The target is DNA replication complex GINS protein PSF1.

Target sequence: MFCEKATELIRELHRASDGQLPSYNEDGIRQVLEEMKALYEQNQSDVNEAKSGHSELIPTIKFRHCSLLRNRRCVLAYLYDRLLRIRALRWEYGSVLPNAVRFQMSADEVLWFNQYKKSLATYMRSLGGGDGLDLTQDIKPPKSLYIEVRCLKDYGEFEIDDGTTILLKKNSQHFLPRWKCEQLIRQGILEHVLS

Starting minibinder sequence: MSEEEHKRKAPVLALNIDILDLFAGDVGDPDKREQAQFYVQKARENLAEFAGTSDPDLRRRALRRMRNTGENYARALGDPELAPFLS

Co-folded model of the target and the binder:
Amino acid sequence: MFCEKATELIRELHRASDGQLPSYNEDGIRQVLEEMKALYEQNQSDVNEAKSGHSELIPTIKFRHCSLLRNRRCVLAYLYDRLLRIRALRWEYGSVLPNAVRFQMSADEVLWFNQYKKSLATYMRSLGGGDGLDLTQDIKPPKSLYIEVRCLKDYGEFEIDDGTTILLKKNSQHFLPRWKCEQLIRQGILEHVLS
Amino acid sequence: MSEEEHKRKAPVLALNIDILDLFAGDVGDPDKREQAQFYVQKARENLAEFAGTSDPDLRRRALRRMRNTGENYARALGDPELAPFLS
Repeated sequence: MFCEKATELIRELHRASDGQLPSYNEDGIRQVLEEMKALYEQNQSDVNEAKSGHSELIPTIKFRHCSLLRNRRCVLAYLYDRLLRIRALRWEYGSVLPNAVRFQMSADEVLWFNQYKKSLATYMRSLGGGDGLDLTQDIKPPKSLYIEVRCLKDYGEFEIDDGTTILLKKNSQHFLPRWKCEQLIRQGILEHVLS
Repeated sequence: MSEEEHKRKAPVLALNIDILDLFAGDVGDPDKREQAQFYVQKARENLAEFAGTSDPDLRRRALRRMRNTGENYARALGDPELAPFLS
């Protein structure tokens, strides 16, 4: 059964009381990463066989990749939830965590916490200066400025953000930035799909 | 990102693009197959950009384009589980 160790990591974390930090499960993480490596290597081999005409392998390749994705999601969720718990402990105990808590943390988590402390201290000092510093500055527009469009005519390749290219073909639907679409909508090449 | 991480990531992305190419060839609907094949080609171009530079900013931009290409591939086939192949 694939993904059993990854699921165990999540369950271990959830069994701990809310706000408590269980020991970092180094062995469990290692086992999940080893499973992921094995799945990758098996796919690497089977892709070569599928290219040479063994298309019966395609469903197995799909299944292994789904397993890889699930394992990746579980590992990231485990690590992220632990970081959230460590952040909460910073607010409970202040900037110096007790030794008992630090012993539960990985070296990378300790390094992250020290960097978090520095960033927070810098931010707190900037608030004393009191001016519209934009702590969440997002140079890119929010997704709410994207619209869903349908191509009315074959147009061909269309470049959007950072040189990404999409294929505008009659009856294809796309989720695109409004400002990229306005000229093509006026020209009758695209239409806005209303909800 | 580090040179070691770059060296590890490029072969993984190359394998994932090969897998998406196999899936595209297995698509029965010719319009969807054409869209999928277009995005496989764009993903190979994005990988060549990523692998062909040492500039960290250009590497980040190439990866972002590749993620967007993966999302468009997944949307064309109506299967959101396909987008993470290129992220």

All structures and outcomes here come from computational prediction, and none has been measured in an experiment.

What happens when the starting design takes L15T and I19H, both in helix 1?

The modelled interaction gets much weaker, and the starting design remains the running best. Binder L15 lies against target Y40, Q44 and V47, while I19 meets target V47 and I61. The mutant cannot be placed reliably on the target. Polar side chains probably suit this largely hydrophobic patch poorly, though the effects of the two mutations cannot be separated.

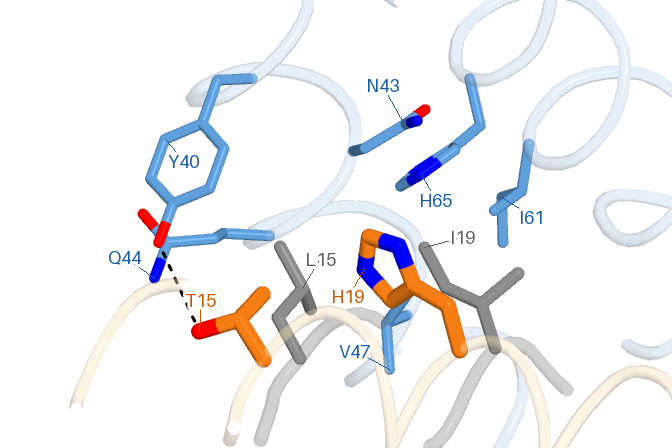
L15T and I19H near target Y40, Q44, V47 and I61, with old side chains in gray, new ones in orange and target residues in blue. These views use one predicted model apiece and draw its polar contacts as dashes; the text follows the consensus of the predictions, so the two can differ.

How does the design fare with P11F in helix 1 and N72V in helix 3?

The pair is predicted to be neutral and is not kept. Binder P11 only grazes target Y40, whereas F11 rests against target Q44. V72 settles against target I166, which N72 merely brushed, and binder E71 gains a salt bridge to target K140. Added contacts do not necessarily make a better design.

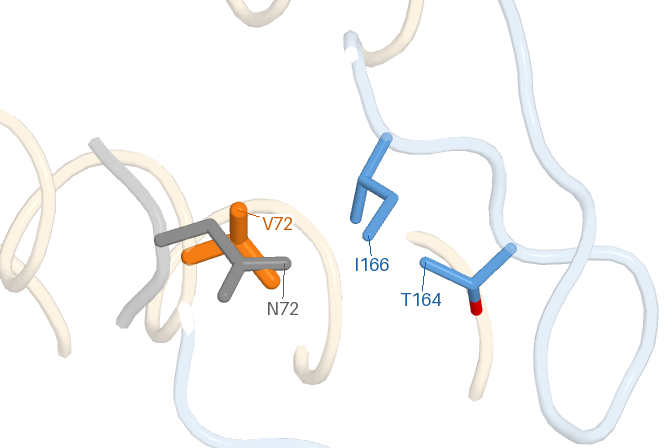
N72V beside target T164 and I166.

What follows from combining L15Y in helix 1 with R65P in helix 3?

This mutant is expected to hurt, so it is dropped. Binder R65 lies along target D162, G163 and T164 and hydrogen-bonds to the D162 backbone, but the mutant has no dependable pose to compare. Proline may disrupt helix 3, and tyrosine may crowd the leucine's site. Either could be responsible.

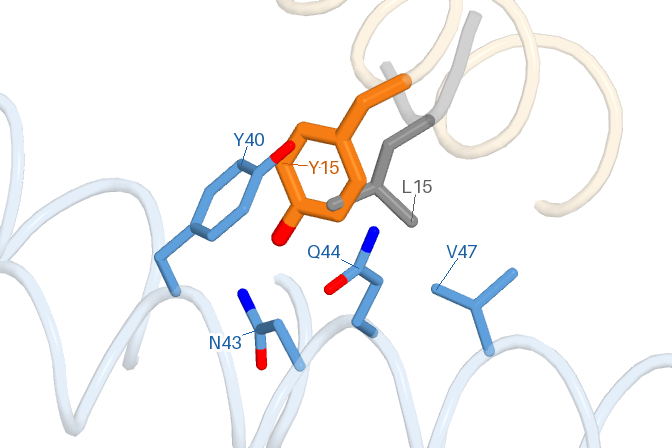
L15Y among target Y40, N43, Q44 and V47.

And what does L15Y do alone?

It is predicted to be harmful and is discarded. The leucine's fit against target Y40, Q44 and V47 gives way to an uncertain pose, even without the proline. Together with the threonine mutant, this suggests that position 15 prefers a medium-sized, nonpolar side chain.

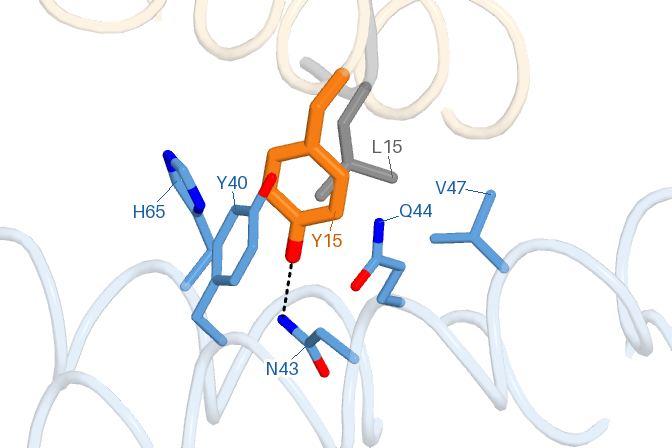
L15Y with target Y40, Q44, V47 and H65.

What is the effect of F38H in helix 2?

The mutation is predicted to be harmless, but it is not carried forward. Binder F38 sits against target E157, T165, I166 and L167, while histidine finds no lasting partner. The salt bridge from binder K42 to target E157 also goes, as does the packing of binder E34 and R65 against target K169 and G163, respectively. This second patch of the target appears to contribute little.

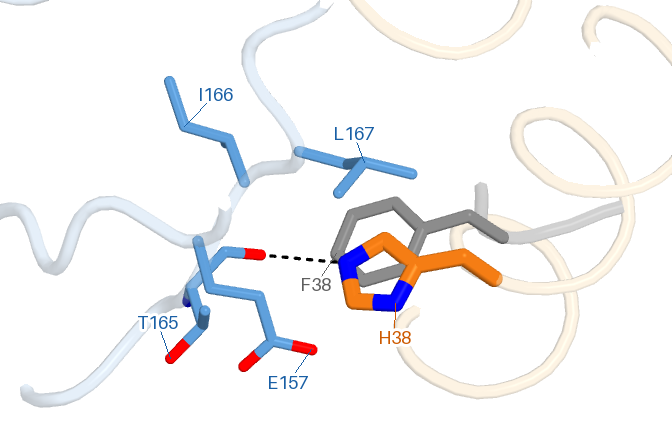
F38H next to target E157, T165, I166 and L167.

How does the interface respond to D18L and L22F in helix 1?

The modelled interface deteriorates sharply, and both mutations are dropped. Binder D18 forms a salt bridge with target K51, and L22 nestles against target V47, A50 and K51. No trustworthy pose emerges for the mutant. Leucine cannot pair with the lysine's charge, and phenylalanine may be too bulky at position 22, but the share of each is unknown.

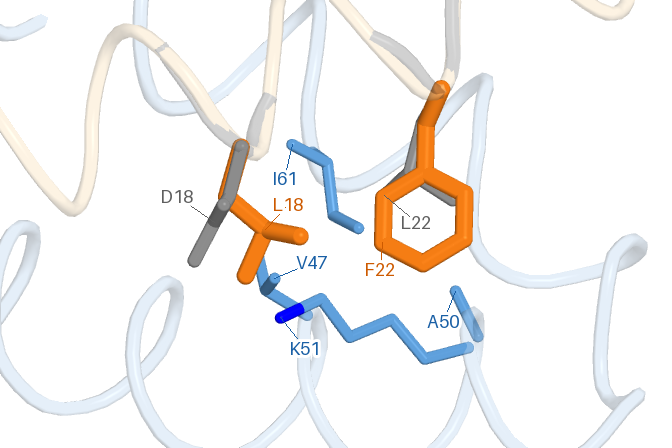
D18L and L22F, overlaid on the earlier design's pose, with target V47, A50, K51 and I61.

What about L22P by itself?

The modelled interaction gets weaker, leaving the running best unchanged. Where the leucine met target V47, A50 and K51, the mutant's placement is unclear. Proline offers less hydrophobic reach and lacks the backbone NH that a helix uses for hydrogen bonding, so it may cost both packing and the shape of helix 1.

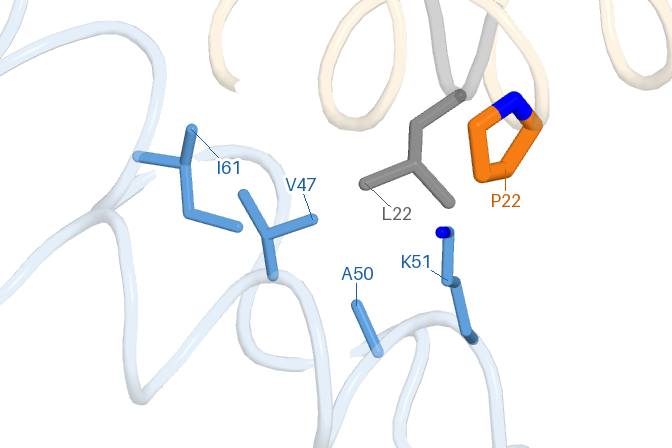
L22P, superimposed on the earlier design's pose, near target V47, A50, K51 and I61.

Where do I19Y in helix 1 and R65Q in helix 3 leave the design?

Together they are predicted to be deleterious, and neither is kept. Binder I19 touched target V47 and I61, and R65 reached target D162 to T164, but the mutant's contacts cannot be read with confidence. A large, polar-tipped ring may fit badly at position 19, in line with the histidine mutant, although neither mutation is tested alone.

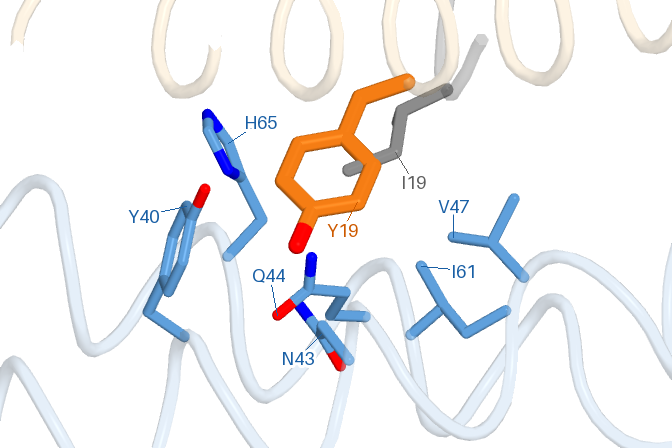
I19Y surrounded by target N43, V47, I61 and H65.

What does F23I do in helix 1?

The modelled interaction gets much stronger, and this mutant becomes the running best. Binder F23 contacted target I58, I61 and K62, while isoleucine keeps only K62. Elsewhere, however, binder I19 gains target H65, binder L22 gains target I58, and binder F85 gains target C66. A plausible reading is that the rigid ring propped the helix away, and a smaller side chain lets its neighbours settle in.

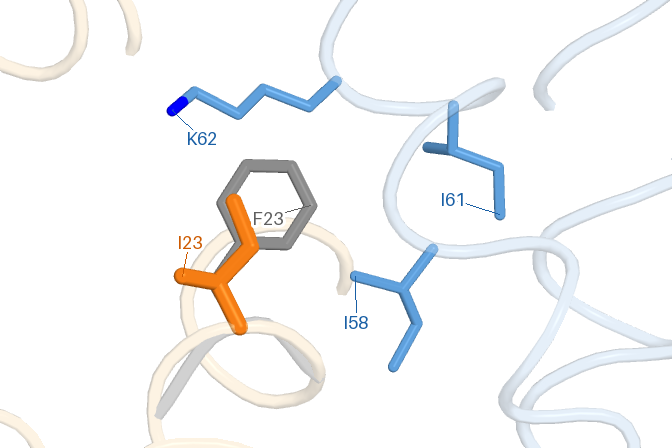
F23I facing target I58, I61 and K62.

With I23 in place, what comes of D26Q in helix 1 and F85S in the C-terminal loop?

The modelled interface improves, and both mutations join the running best. Q26 lies against target I58 as the aspartate did, but without a charge beside that hydrophobic residue. S85 trades the ring's packing against target H65, C66 and L69 for a hydrogen bond to H65. Binder N16 now reaches target H65, binder I19 adds target N43, and binder S87 makes a backbone hydrogen bond with target R72. Meanwhile, binder L22 loses target K51, and binder D31 loses its salt bridge to target K169. Neither mutation can be credited alone.

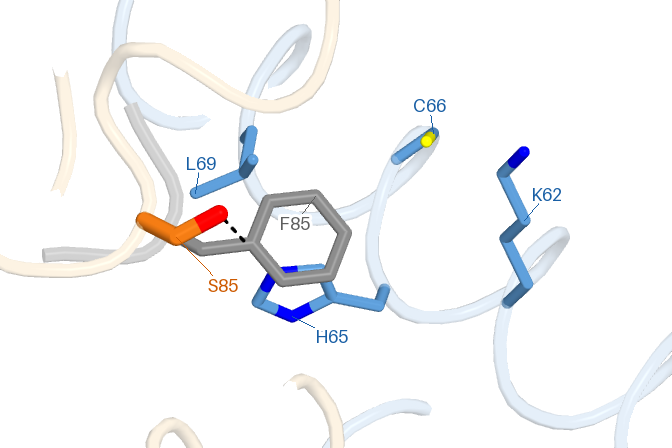
F85S near target K62, H65, C66 and L69.

How do K42T in helix 2 and R75M in helix 3 affect this running best?

They are predicted to be neutral and are left out. In the running best, neither K42 nor R75 holds a consistent contact with the target. T42 makes none either, while M75 leans on target H174 and F175 to no evident benefit, again suggesting that this region matters little.

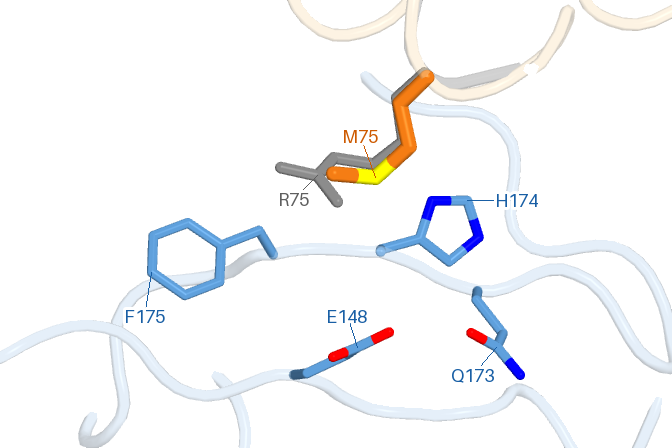
R75M with target E148, Q173, H174 and F175.

What results from D31Y in helix 2 together with E81D in helix 4?

The modelled interaction stays about as strong, so the running best stands. Unlike D31, which has no stable partner, Y31 rests on target K169 and hydrogen-bonds to the backbone of target K170 and S172. Either acid at position 81 only skims target C66 and L69. The new contacts fall outside the target's helical site, which may explain their small effect.

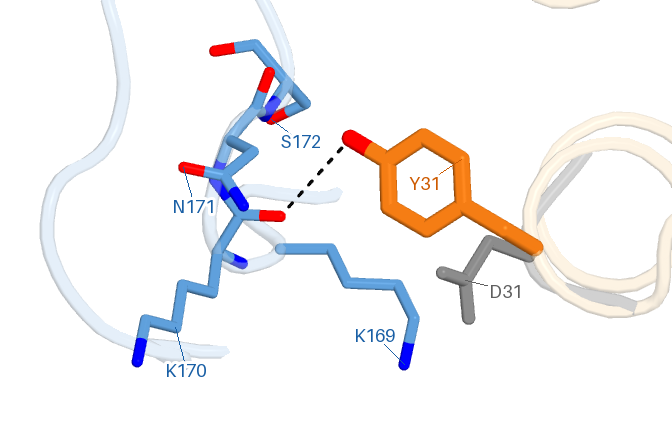
D31Y alongside target K169, K170, N171 and S172.

What if the binder's last residue takes the mutation S87D?

This is expected neither to help nor to hurt, and serine stays. A salt bridge to target R72 replaces the backbone hydrogen bond to the same residue. Exchanging one polar link for another at a probably mobile chain end may be an even trade.

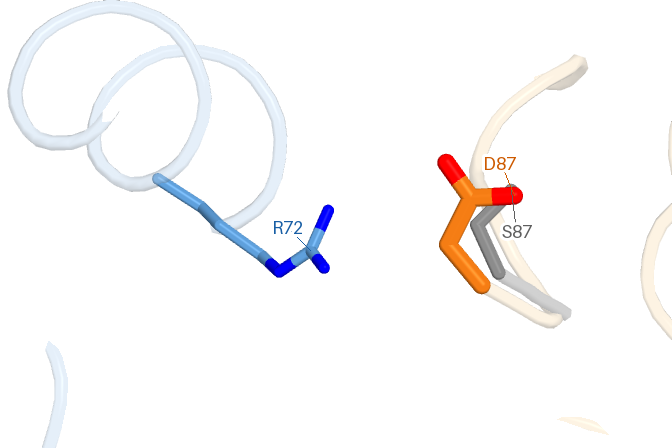
S87D beside target R72.

How does L82E in helix 4 turn out?

The modelled interface deteriorates, so leucine is retained. Binder L82 lightly brushes target K62, H65, C66 and L69, and glutamate brushes only K62 and C66. The clearer losses are nearby: binder D79 gives up its salt bridge with target K62, and binder P84 no longer rests on target L69. Another negative charge close to binder D79 and E81 may unsettle this segment.

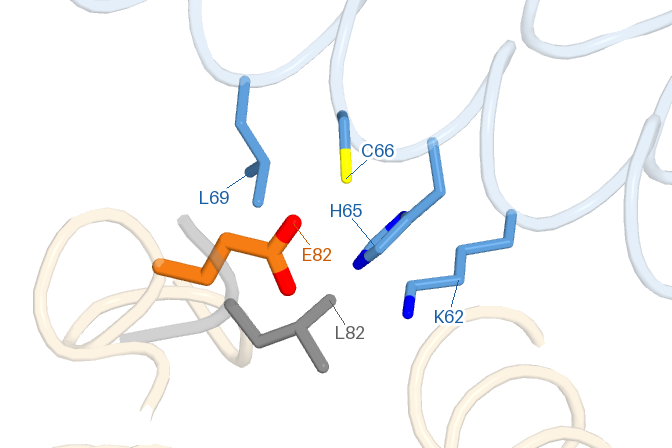
L82E opposite target K62, H65, C66 and L69.

Back in helix 1, what is the outcome of I23Q?

It is predicted to be harmless, though not an advance, and I23 remains. Glutamine lies against target K62 just as isoleucine does, and binder L15 picks up target N43. Since a polar side chain serves about as well, the gain from F23I probably owes more to removing the ring than to anything specific to isoleucine.

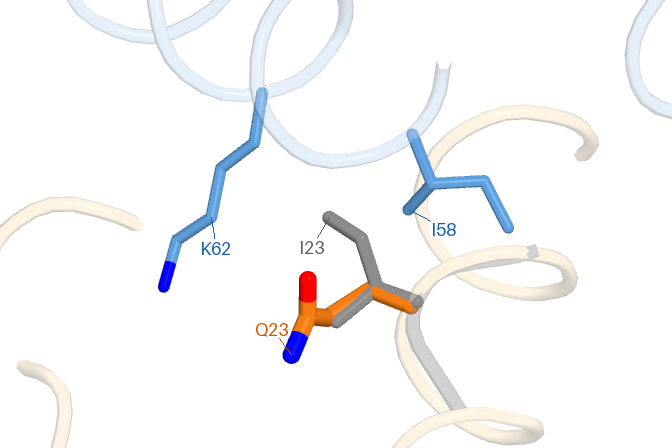
I23Q near target I58 and K62.

What do R65K in helix 3 and P84H in helix 4 do together?

The modelled interface holds steady, and neither is adopted. Position 65 has no persistent target contact here, whether arginine or lysine. Binder P84 sits against target L69, which histidine only grazes, so close packing at this spot seems dispensable.

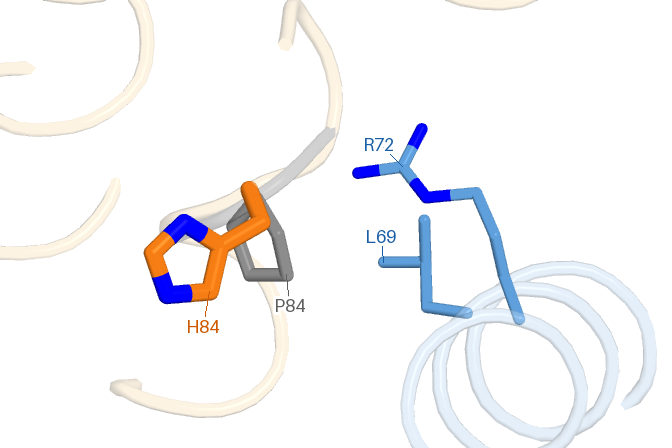
P84H with target L69 and R72.

How does L82I in helix 4 compare with the running best?

This mutation is predicted to be neutral and is not taken up. Isoleucine keeps light contact with target K62, C66 and L69, losing only the faint touch on H65. Set beside L82E, this suggests that nonpolar character matters more at position 82 than exact shape.

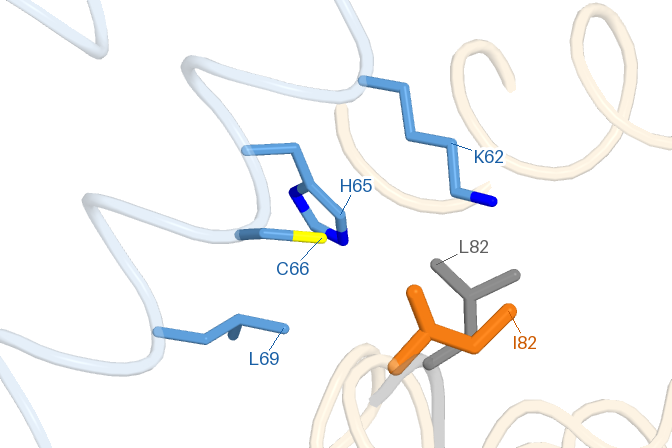
L82I next to target K62, H65, C66 and L69.

The best design overall carries F23I, D26Q and F85S. Its interface is modelled with confidence, and its predicted interaction is much stronger than that of the start.

Final sequence: MSEEEHKRKAPVLALNIDILDLIAGQVGDPDKREQAQFYVQKARENLAEFAGTSDPDLRRRALRRMRNTGENYARALGDPELAPSLS

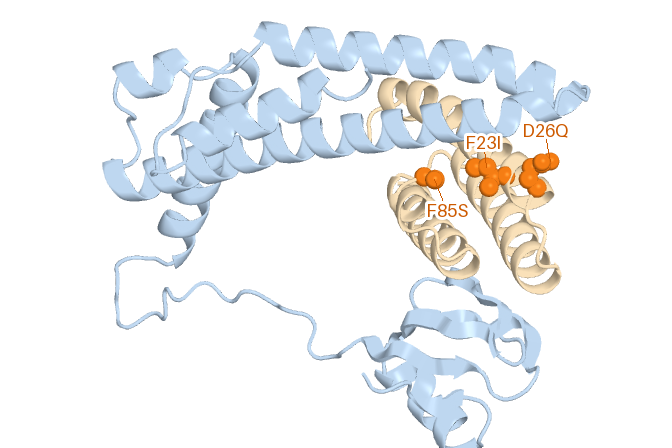
The whole final complex, with the target in pale blue, the binder in pale orange and side chains that differ from the start as orange spheres.

The predictions favor a binder that lays helix 1 across the target's helical surface, which runs from Y40 to R72. Binder V12, L15, I19 and L22 supply aliphatic side chains for target Y40, V47, A50, I58 and I61, while binder N16 meets target H65. Acidic residues at binder positions 18 and 79 pair with target K51 and K62. Position 23 does better with isoleucine or glutamine than with phenylalanine. Q26 against target I58 and S85 hydrogen-bonded to target H65 are favored as a pair, and position 82 suits leucine or isoleucine.

The predictions argue against tyrosine at binder position 15, proline at 22 and glutamate at 82. On the less direct evidence of paired mutations, they also discourage threonine at 15, aromatic rings at 19 or 22, and losing the acid at 18. Positions 84 and 87 appear tolerant, and extra contacts from helices 2 and 3 to the target's C-terminal region bring no clear predicted gain.